# Mutating a nanobody against a Halobacillus NUDIX hydrolase

The target was a NUDIX hydrolase from Halobacillus, possibly one domain of a larger protein. The binding site combined a proline-containing loop, nonpolar strand residues and an acidic stretch near the C-terminus.

Target sequence: MKKWQVHEKETYIDTPFVKVSRESCVLPNGATINDYIVNQYPDWVNAVVINKDYEMVLVHQYRHGAREFFSEIPAGKREQGETDIEGVIREVREETGYTSPYPPVLLGEYFVNPAVQTNRVKTYLMLEAEQTMQQKLDKTEDIHIEHVPFHEFFRKCQRGQLQTQLLSMNGYLLARSYLDDIGYFENGEIEI

Starting nanobody: QVQLVESGGGLVQAGGSLRLSCAASGSFRGVLFMGWYRQAPGKERELVAAIYLGIRSTYYADSVKGRFTISRDNAKNTVYLQMNSLKPEDTAVYYCAAINPRGGMDYWGQGTQVTVSS

The two are predicted to dock like this:
Amino acid sequence: MKKWQVHEKETYIDTPFVKVSRESCVLPNGATINDYIVNQYPDWVNAVVINKDYEMVLVHQYRHGAREFFSEIPAGKREQGETDIEGVIREVREETGYTSPYPPVLLGEYFVNPAVQTNRVKTYLMLEAEQTMQQKLDKTEDIHIEHVPFHEFFRKCQRGQLQTQLLSMNGYLLARSYLDDIGYFENGEIEI
Amino acid sequence: QVQLVESGGGLVQAGGSLRLSCAASGSFRGVLFMGWYRQAPGKERELVAAIYLGIRSTYYADSVKGRFTISRDNAKNTVYLQMNSLKPEDTAVYYCAAINPRGGMDYWGQGTQVTVSS
């Protein structure tokens, strides 16, 4: 199994948000693909934020690509000069006003959609979070904060009571696996 | 419960190195991370470096990034802090900690003095 050879590349869109290119490729078996679309995005960060009452802190907003409303974990990209941890702390603070007394836990780093996108996401966990500030939103953001008990998020999504997206579900499942592994809920109020 | 025993502190000249060790025993259920805090006279205790259990993710305070390295020997259940390029500002009592965010059930060592002379 070998990588493809790119013999032509043409950039169609180049904005601060995305760079879209069309590539002509020769596959290892000699087959050609003339119109492979590649989207370049910056790397992303997101965070599963859990408060002292064991609720997920979610952001509810309109997503124009789907033309629907979504309940998601806070997310963004780091700014120039920031580490990924600094970036995720800032994004959570700006979108929700929440801060944590503990450093974020890196749960994982994954390619977002490697068939068509170049970027990765680093997914963090922020525990014992409290709202210490007001939201600080950009002009184009309209974000409402939601709270859902951590143990109910998955079931509510399955039942259609919350509409979410792949990165948020991934974050939840990573957080649940990690927290179960370390016994986070075993030291406390496990309700029957 | 967790028991923590630190070693490796001392007096060192600026630019020098020290390695702190924290031997740990007991049950680590509910522990989010093990790490090193420091407290200089008249200052609040601050987290310097942490190693997360279960995932092996790490954290460093900005003041020590690139100079300090936290590591863990799984077989010995021991956490190390390698401190390089030490500065007088690093002078503090260093505490090993195992942090359980639920109910404030944190575990602390007795502390070891690190003194960096100019």

All structures and outcomes here are computed predictions, plausible but not verified by measurement. Numbering is sequential along each chain and follows no antibody scheme. Each variant was made from, and compared with, the running best, initially the starting nanobody.

## 1. Tyr59 to Phe

The binder's Tyr59, in CDR2, rested against target Pro103. Changing it to Phe left predicted binding about the same, and the mutation was not kept. Phe made the same contact, suggesting that the hydroxyl contributed little.

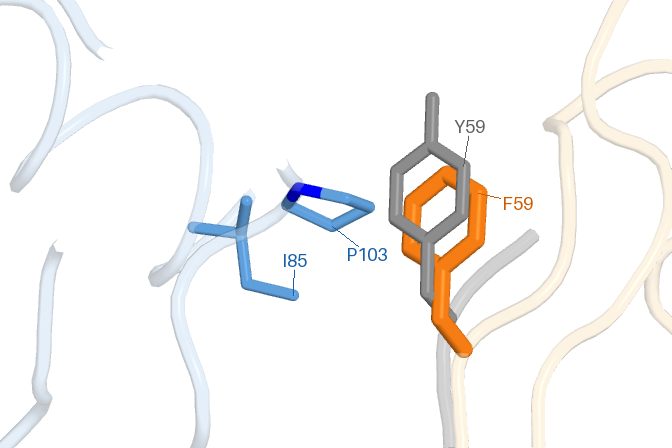
Tyr59 to Phe near Ile85 and Pro103, with the old side chain gray, the new one orange and these target residues blue. In every panel, a dashed line is a polar contact in that particular model; the text goes by what most predictions agree on, which may be fewer bonds.

## 2. Arg102 to Trp

Arg102 in CDR3 hydrogen-bonded to target Tyr54 and lay against that residue, Tyr184 and Asn187. Trp was predicted to impair binding. The nanobody could not be placed reliably, so its new contacts were unknown. A rigid ring may be a poor substitute for a long, flexible hydrogen-bond donor.

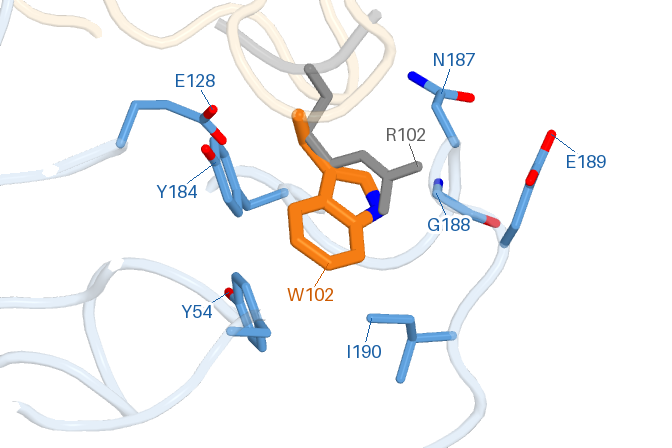
Arg102 to Trp, with target Tyr54, Tyr184 and Asn187.

## 3. Ser57 to Asn and Pro101 to Ile

Ser57 in CDR2 grazed target Leu106, while Pro101 in CDR3 sat against target Tyr102, Glu128 and Tyr184. The modelled interface deteriorated, leaving the binding geometry uncertain. Losing proline's constraint on the loop could be responsible, but neither mutation was tried alone.

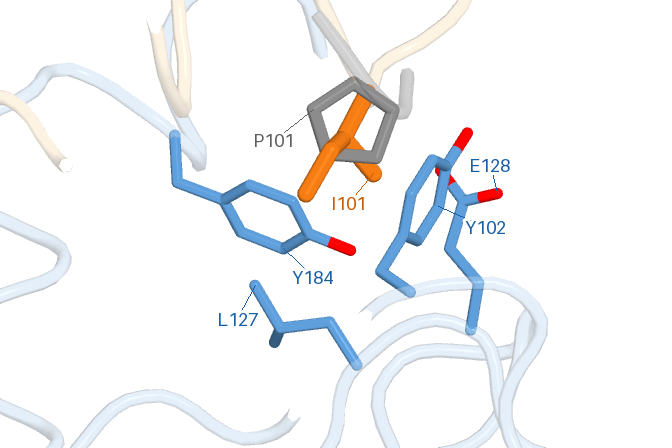
Pro101 to Ile, with target Tyr102, Glu128 and Tyr184.

## 4. Phe33 to Arg

Phe33 in CDR1 leaned on target Tyr102. With Arg there, the modelled interface deteriorated sharply, and no dependable bound arrangement emerged. A charged side chain probably could not replace the contact between two aromatic residues.

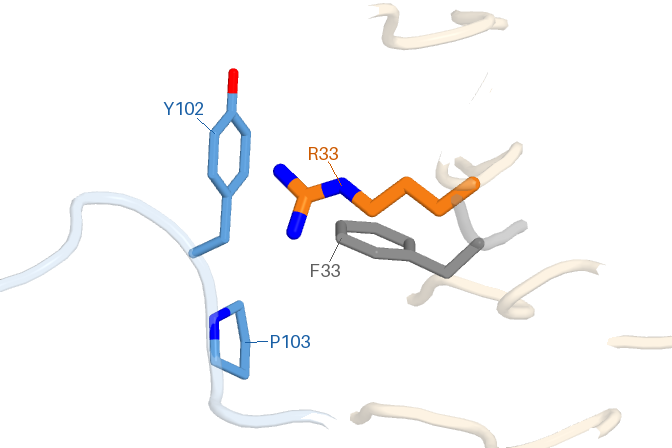
Phe33 to Arg beside target Tyr102 and Pro103.

## 5. Arg29 to His and Ser57 to Arg

Arg29 in CDR1 formed a salt bridge with target Glu186 and a hydrogen bond to the Asp181 backbone. The binder's Ser57 brushed target Leu106. Together, the mutations were predicted to impair binding severely, and the complex was poorly defined. Shorter, mostly neutral His would likely lose the salt bridge, although crowding by Arg57 could also have mattered.

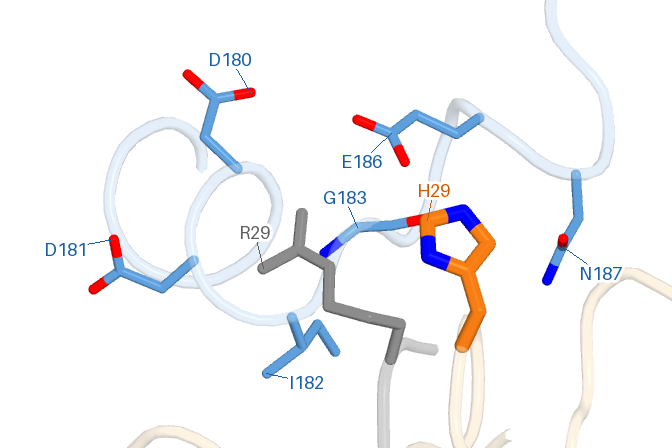
Arg29 to His, with target Asp180, Asp181 and Glu186.

## 6. Tyr52 to Glu

Tyr52 in CDR2 contacted target Val105 and hydrogen-bonded to the Pro103 backbone. Glu caused a large deterioration in the modelled interface, with no trustworthy placement. Burying a carboxylate beside nonpolar side chains and backbone carbonyls is costly, which may explain the result.

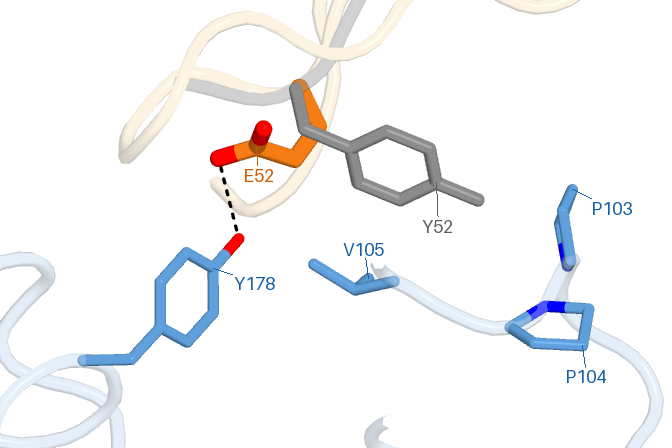
Tyr52 to Glu beside target Pro103, Pro104 and Val105.

## 7. Met34 to Ile and Leu53 to Asn

Met34 in CDR1 had no consistent target contact, and Leu53 in CDR2 hydrogen-bonded through its backbone to target Tyr178. The pair was predicted to improve binding and became the running best.

Ile34 likewise made no lasting contact, Asn53 kept the backbone bond, and the binder's Leu32 lost touch with target Tyr178. These contacts did not explain the gain, and neither mutation could be credited separately.

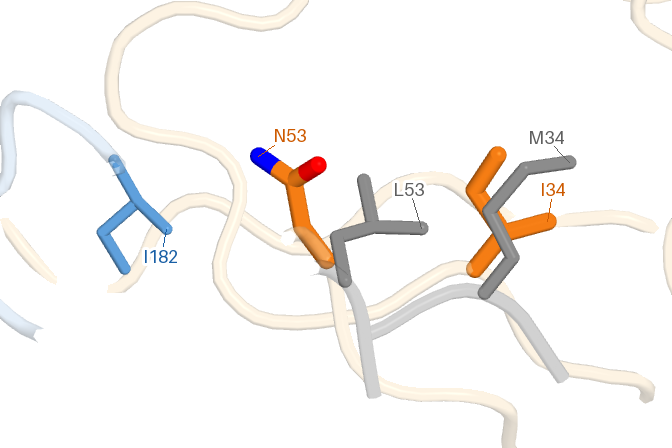
Met34 to Ile and Leu53 to Asn, with target Ile182.

## 8. Phe28 to Gly and Arg102 to Ser

Phe28 in CDR1 only skimmed target Ile182. In the running best, the binder's Arg102 hydrogen-bonded to target Tyr54 and the backbone from Tyr184 to Glu186, and lay against Tyr54, Tyr184, Phe185 and Gly188. The modelled interface deteriorated on mutating both.

Gly28 made no steady contact, though Leu32 regained target Tyr178. Ser102 kept its bonds to Tyr54 and Tyr184 but no longer reached Phe185, Glu186 or Gly188. Either that shorter reach or a looser CDR1 could have been the cause.

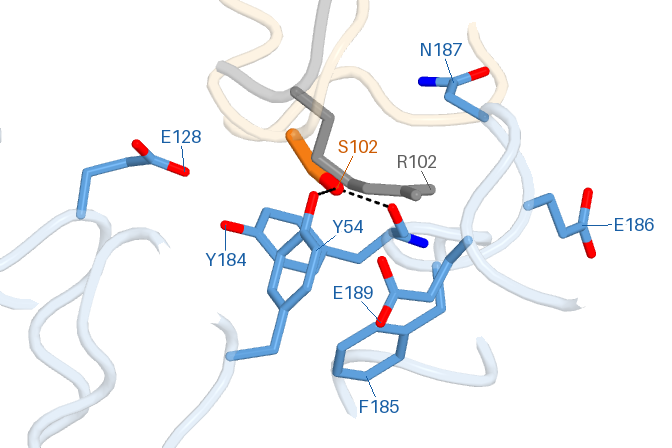
Arg102 to Ser, with target Tyr54, Tyr184, Phe185 and Glu186.

## 9. Tyr52 to Gln and Ser57 to Arg

The binder's Tyr52 covered target Pro103 and Val105 and bonded to the Pro103 backbone, while Ser57 now hydrogen-bonded to the backbone of target Leu106. This variant was predicted to impair binding greatly, and its contacts could not be assigned. It echoed earlier losses involving a non-aromatic residue at 52 or Arg at 57, so either might have contributed.

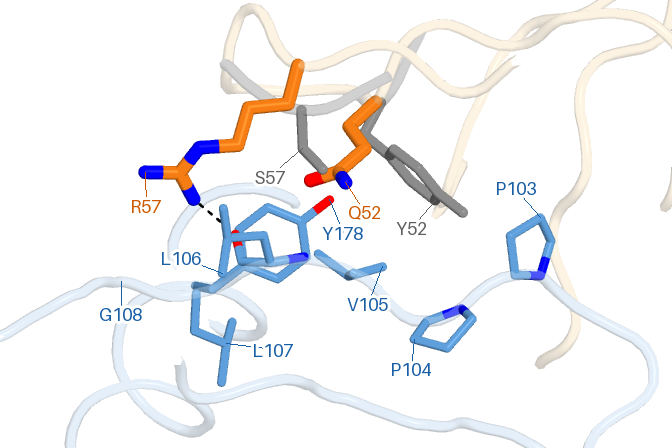
Tyr52 to Gln and Ser57 to Arg along target Pro103 to Gly108.

## 10. Gly103 to Arg

Gly103 in CDR3 had no persistent contact with the target. The modelled interface was essentially as good with Arg, which was not carried forward. The new side chain made only glancing contact with target Glu186 through Ile190, while the binder's Pro101 lost target Tyr184. Loose proximity to an acidic tail apparently offered little net benefit.

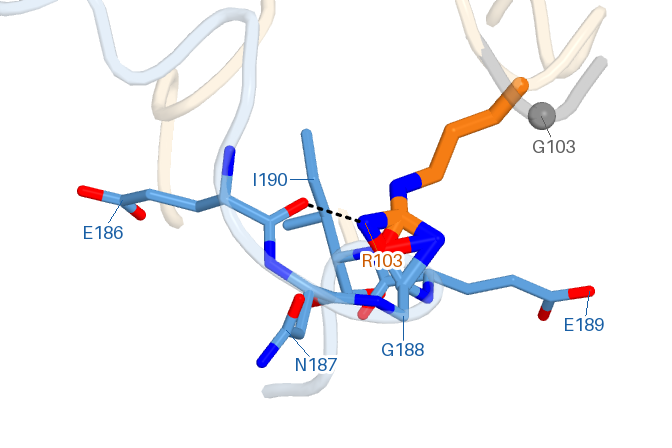
Gly103 to Arg near target Glu186 through Ile190.

## 11. Leu32 to Glu

Leu32 in CDR1 nestled against target Tyr102 and Leu127. Predicted binding was badly impaired by Glu, and the nanobody's position became uncertain. The likely problem was a charge introduced into a hydrophobic patch.

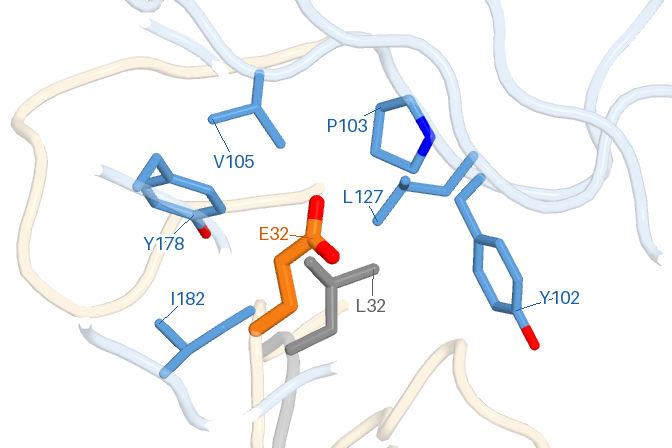
Leu32 to Glu among target Tyr102, Val105, Leu127 and Tyr178.

## 12. Ser57 to His and Tyr59 to Arg

In CDR2, Ser57 bonded to the backbone of target Leu106, and Tyr59 lay on target Pro103. The modelled interface deteriorated markedly, without a reliable docking arrangement. Extra bulk at 57, loss of the ring at 59, or both could account for this.

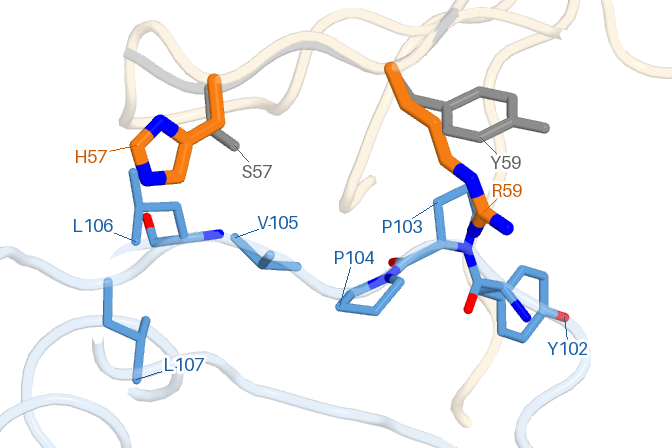
Ser57 to His and Tyr59 to Arg laid onto the earlier design's pose, near target Pro103 and Leu106.

## 13. Leu32 to Phe

The binder's Leu32 still touched target Tyr102 and Leu127. With Phe, the modelled interface improved, and this variant became the running best. The ring kept both contacts and added target Val105 and Tyr178, although the binder's Pro101 lost target Tyr184. Together with the Glu result, this suggested a nonpolar hollow that Leu had only partly filled.

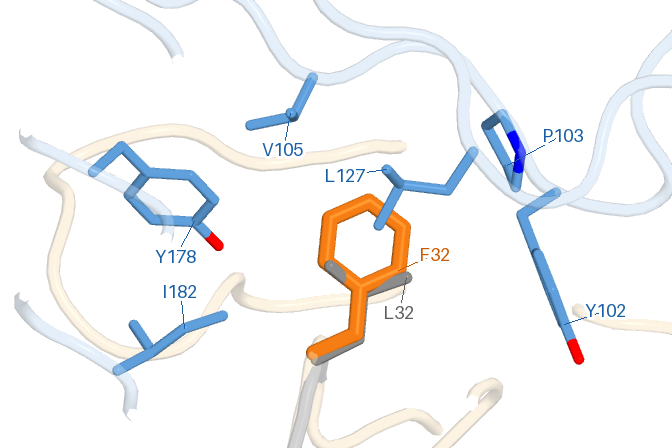
Leu32 to Phe among target Tyr102, Val105, Leu127 and Tyr178.

## 14. Tyr52 to Phe and Ser57 to Gly

The binder's Tyr52 touched target Val105 and hydrogen-bonded to the Pro103 and Pro104 backbones, while Ser57 bonded to that of target Leu106. The double mutation was predicted to improve binding and was carried forward.

Those hydrogen bonds disappeared: Phe52 lay across Pro103, Pro104 and Val105, and Gly57 had no stable contact. Elsewhere, Arg29 gained a bond to the backbone of target Asp180, and Pro101 recovered target Tyr184. Asn53 lost a contact with target Ile182, and Arg102 lost its bond to the Tyr184 backbone. The ring at 52 probably mattered more than its hydroxyl, though the gain belonged to the pair.

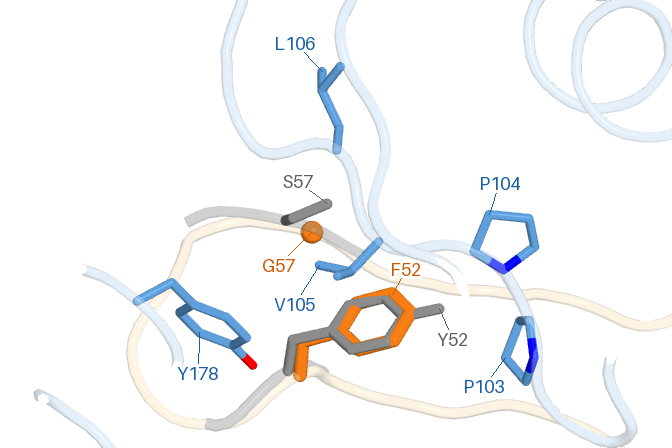
Tyr52 to Phe and Ser57 to Gly along target Pro103 to Leu106.

## 15. Ile55 to Met and Pro101 to Asp

Ile55 in CDR2 contacted target Leu107 and Tyr178, and Pro101 in CDR3 met target Tyr102, Glu128 and Tyr184. A steep deterioration of the modelled interface followed, leaving the new contacts unresolved. Asp may have repelled Glu128 or loosened CDR3, but an effect of Met55 could not be excluded.

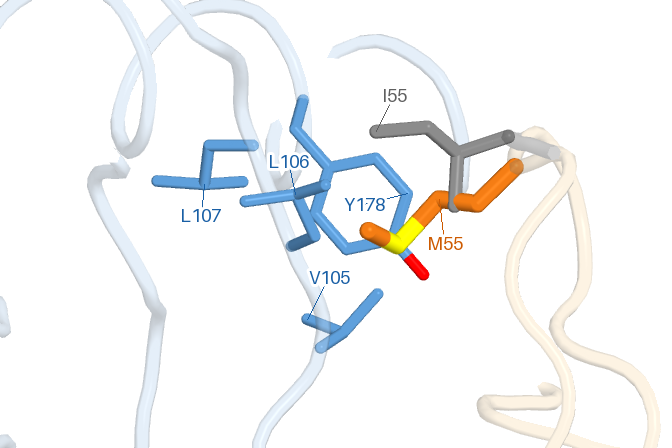
Ile55 to Met laid onto the earlier design's pose, near target Leu107 and Tyr178.

## The final design and what the predictions favor

Variant 14 was the overall best, with a confidently modelled interface and far better predicted binding than the start. It carried Leu32 to Phe, Met34 to Ile, Tyr52 to Phe, Leu53 to Asn and Ser57 to Gly.

Final sequence: QVQLVESGGGLVQAGGSLRLSCAASGSFRGVFFIGWYRQAPGKERELVAAIFNGIRGTYYADSVKGRFTISRDNAKNTVYLQMNSLKPEDTAVYYCAAINPRGGMDYWGQGTQVTVSS

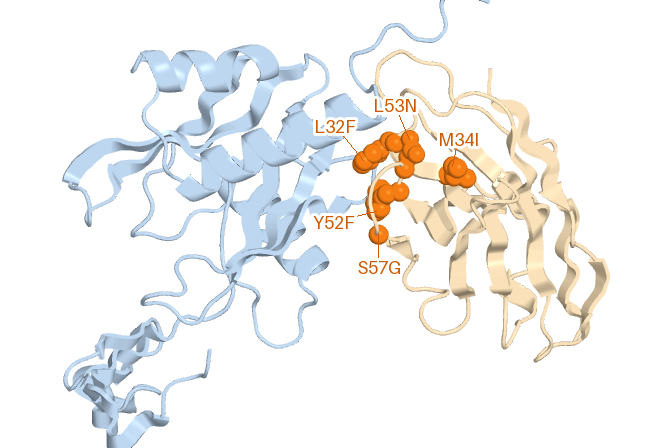
The final complex, with the target pale blue, the binder pale orange and side chains that differ from the start as orange spheres.

The predictions favor aromatic side chains at binder positions 32, 33 and 52, covering target Tyr102 through Val105, Leu127 and Tyr178. Tyr or Phe serves equally at 59, and the binder's Leu47, Ile55, Ile99 and Pro101 extend this nonpolar surface.

Near the target's C-terminus, they favor keeping the binder's Arg102 and probably Arg29, both long hydrogen-bond donors. The backbones of binder residues 30 and 53 add bonds to target Ile182 and Tyr178, respectively.

The clearest thing to avoid is charge at 32, 33 or 52. Enlarging residue 57 or replacing Pro101 also looks unfavorable, although that evidence came only from paired mutations.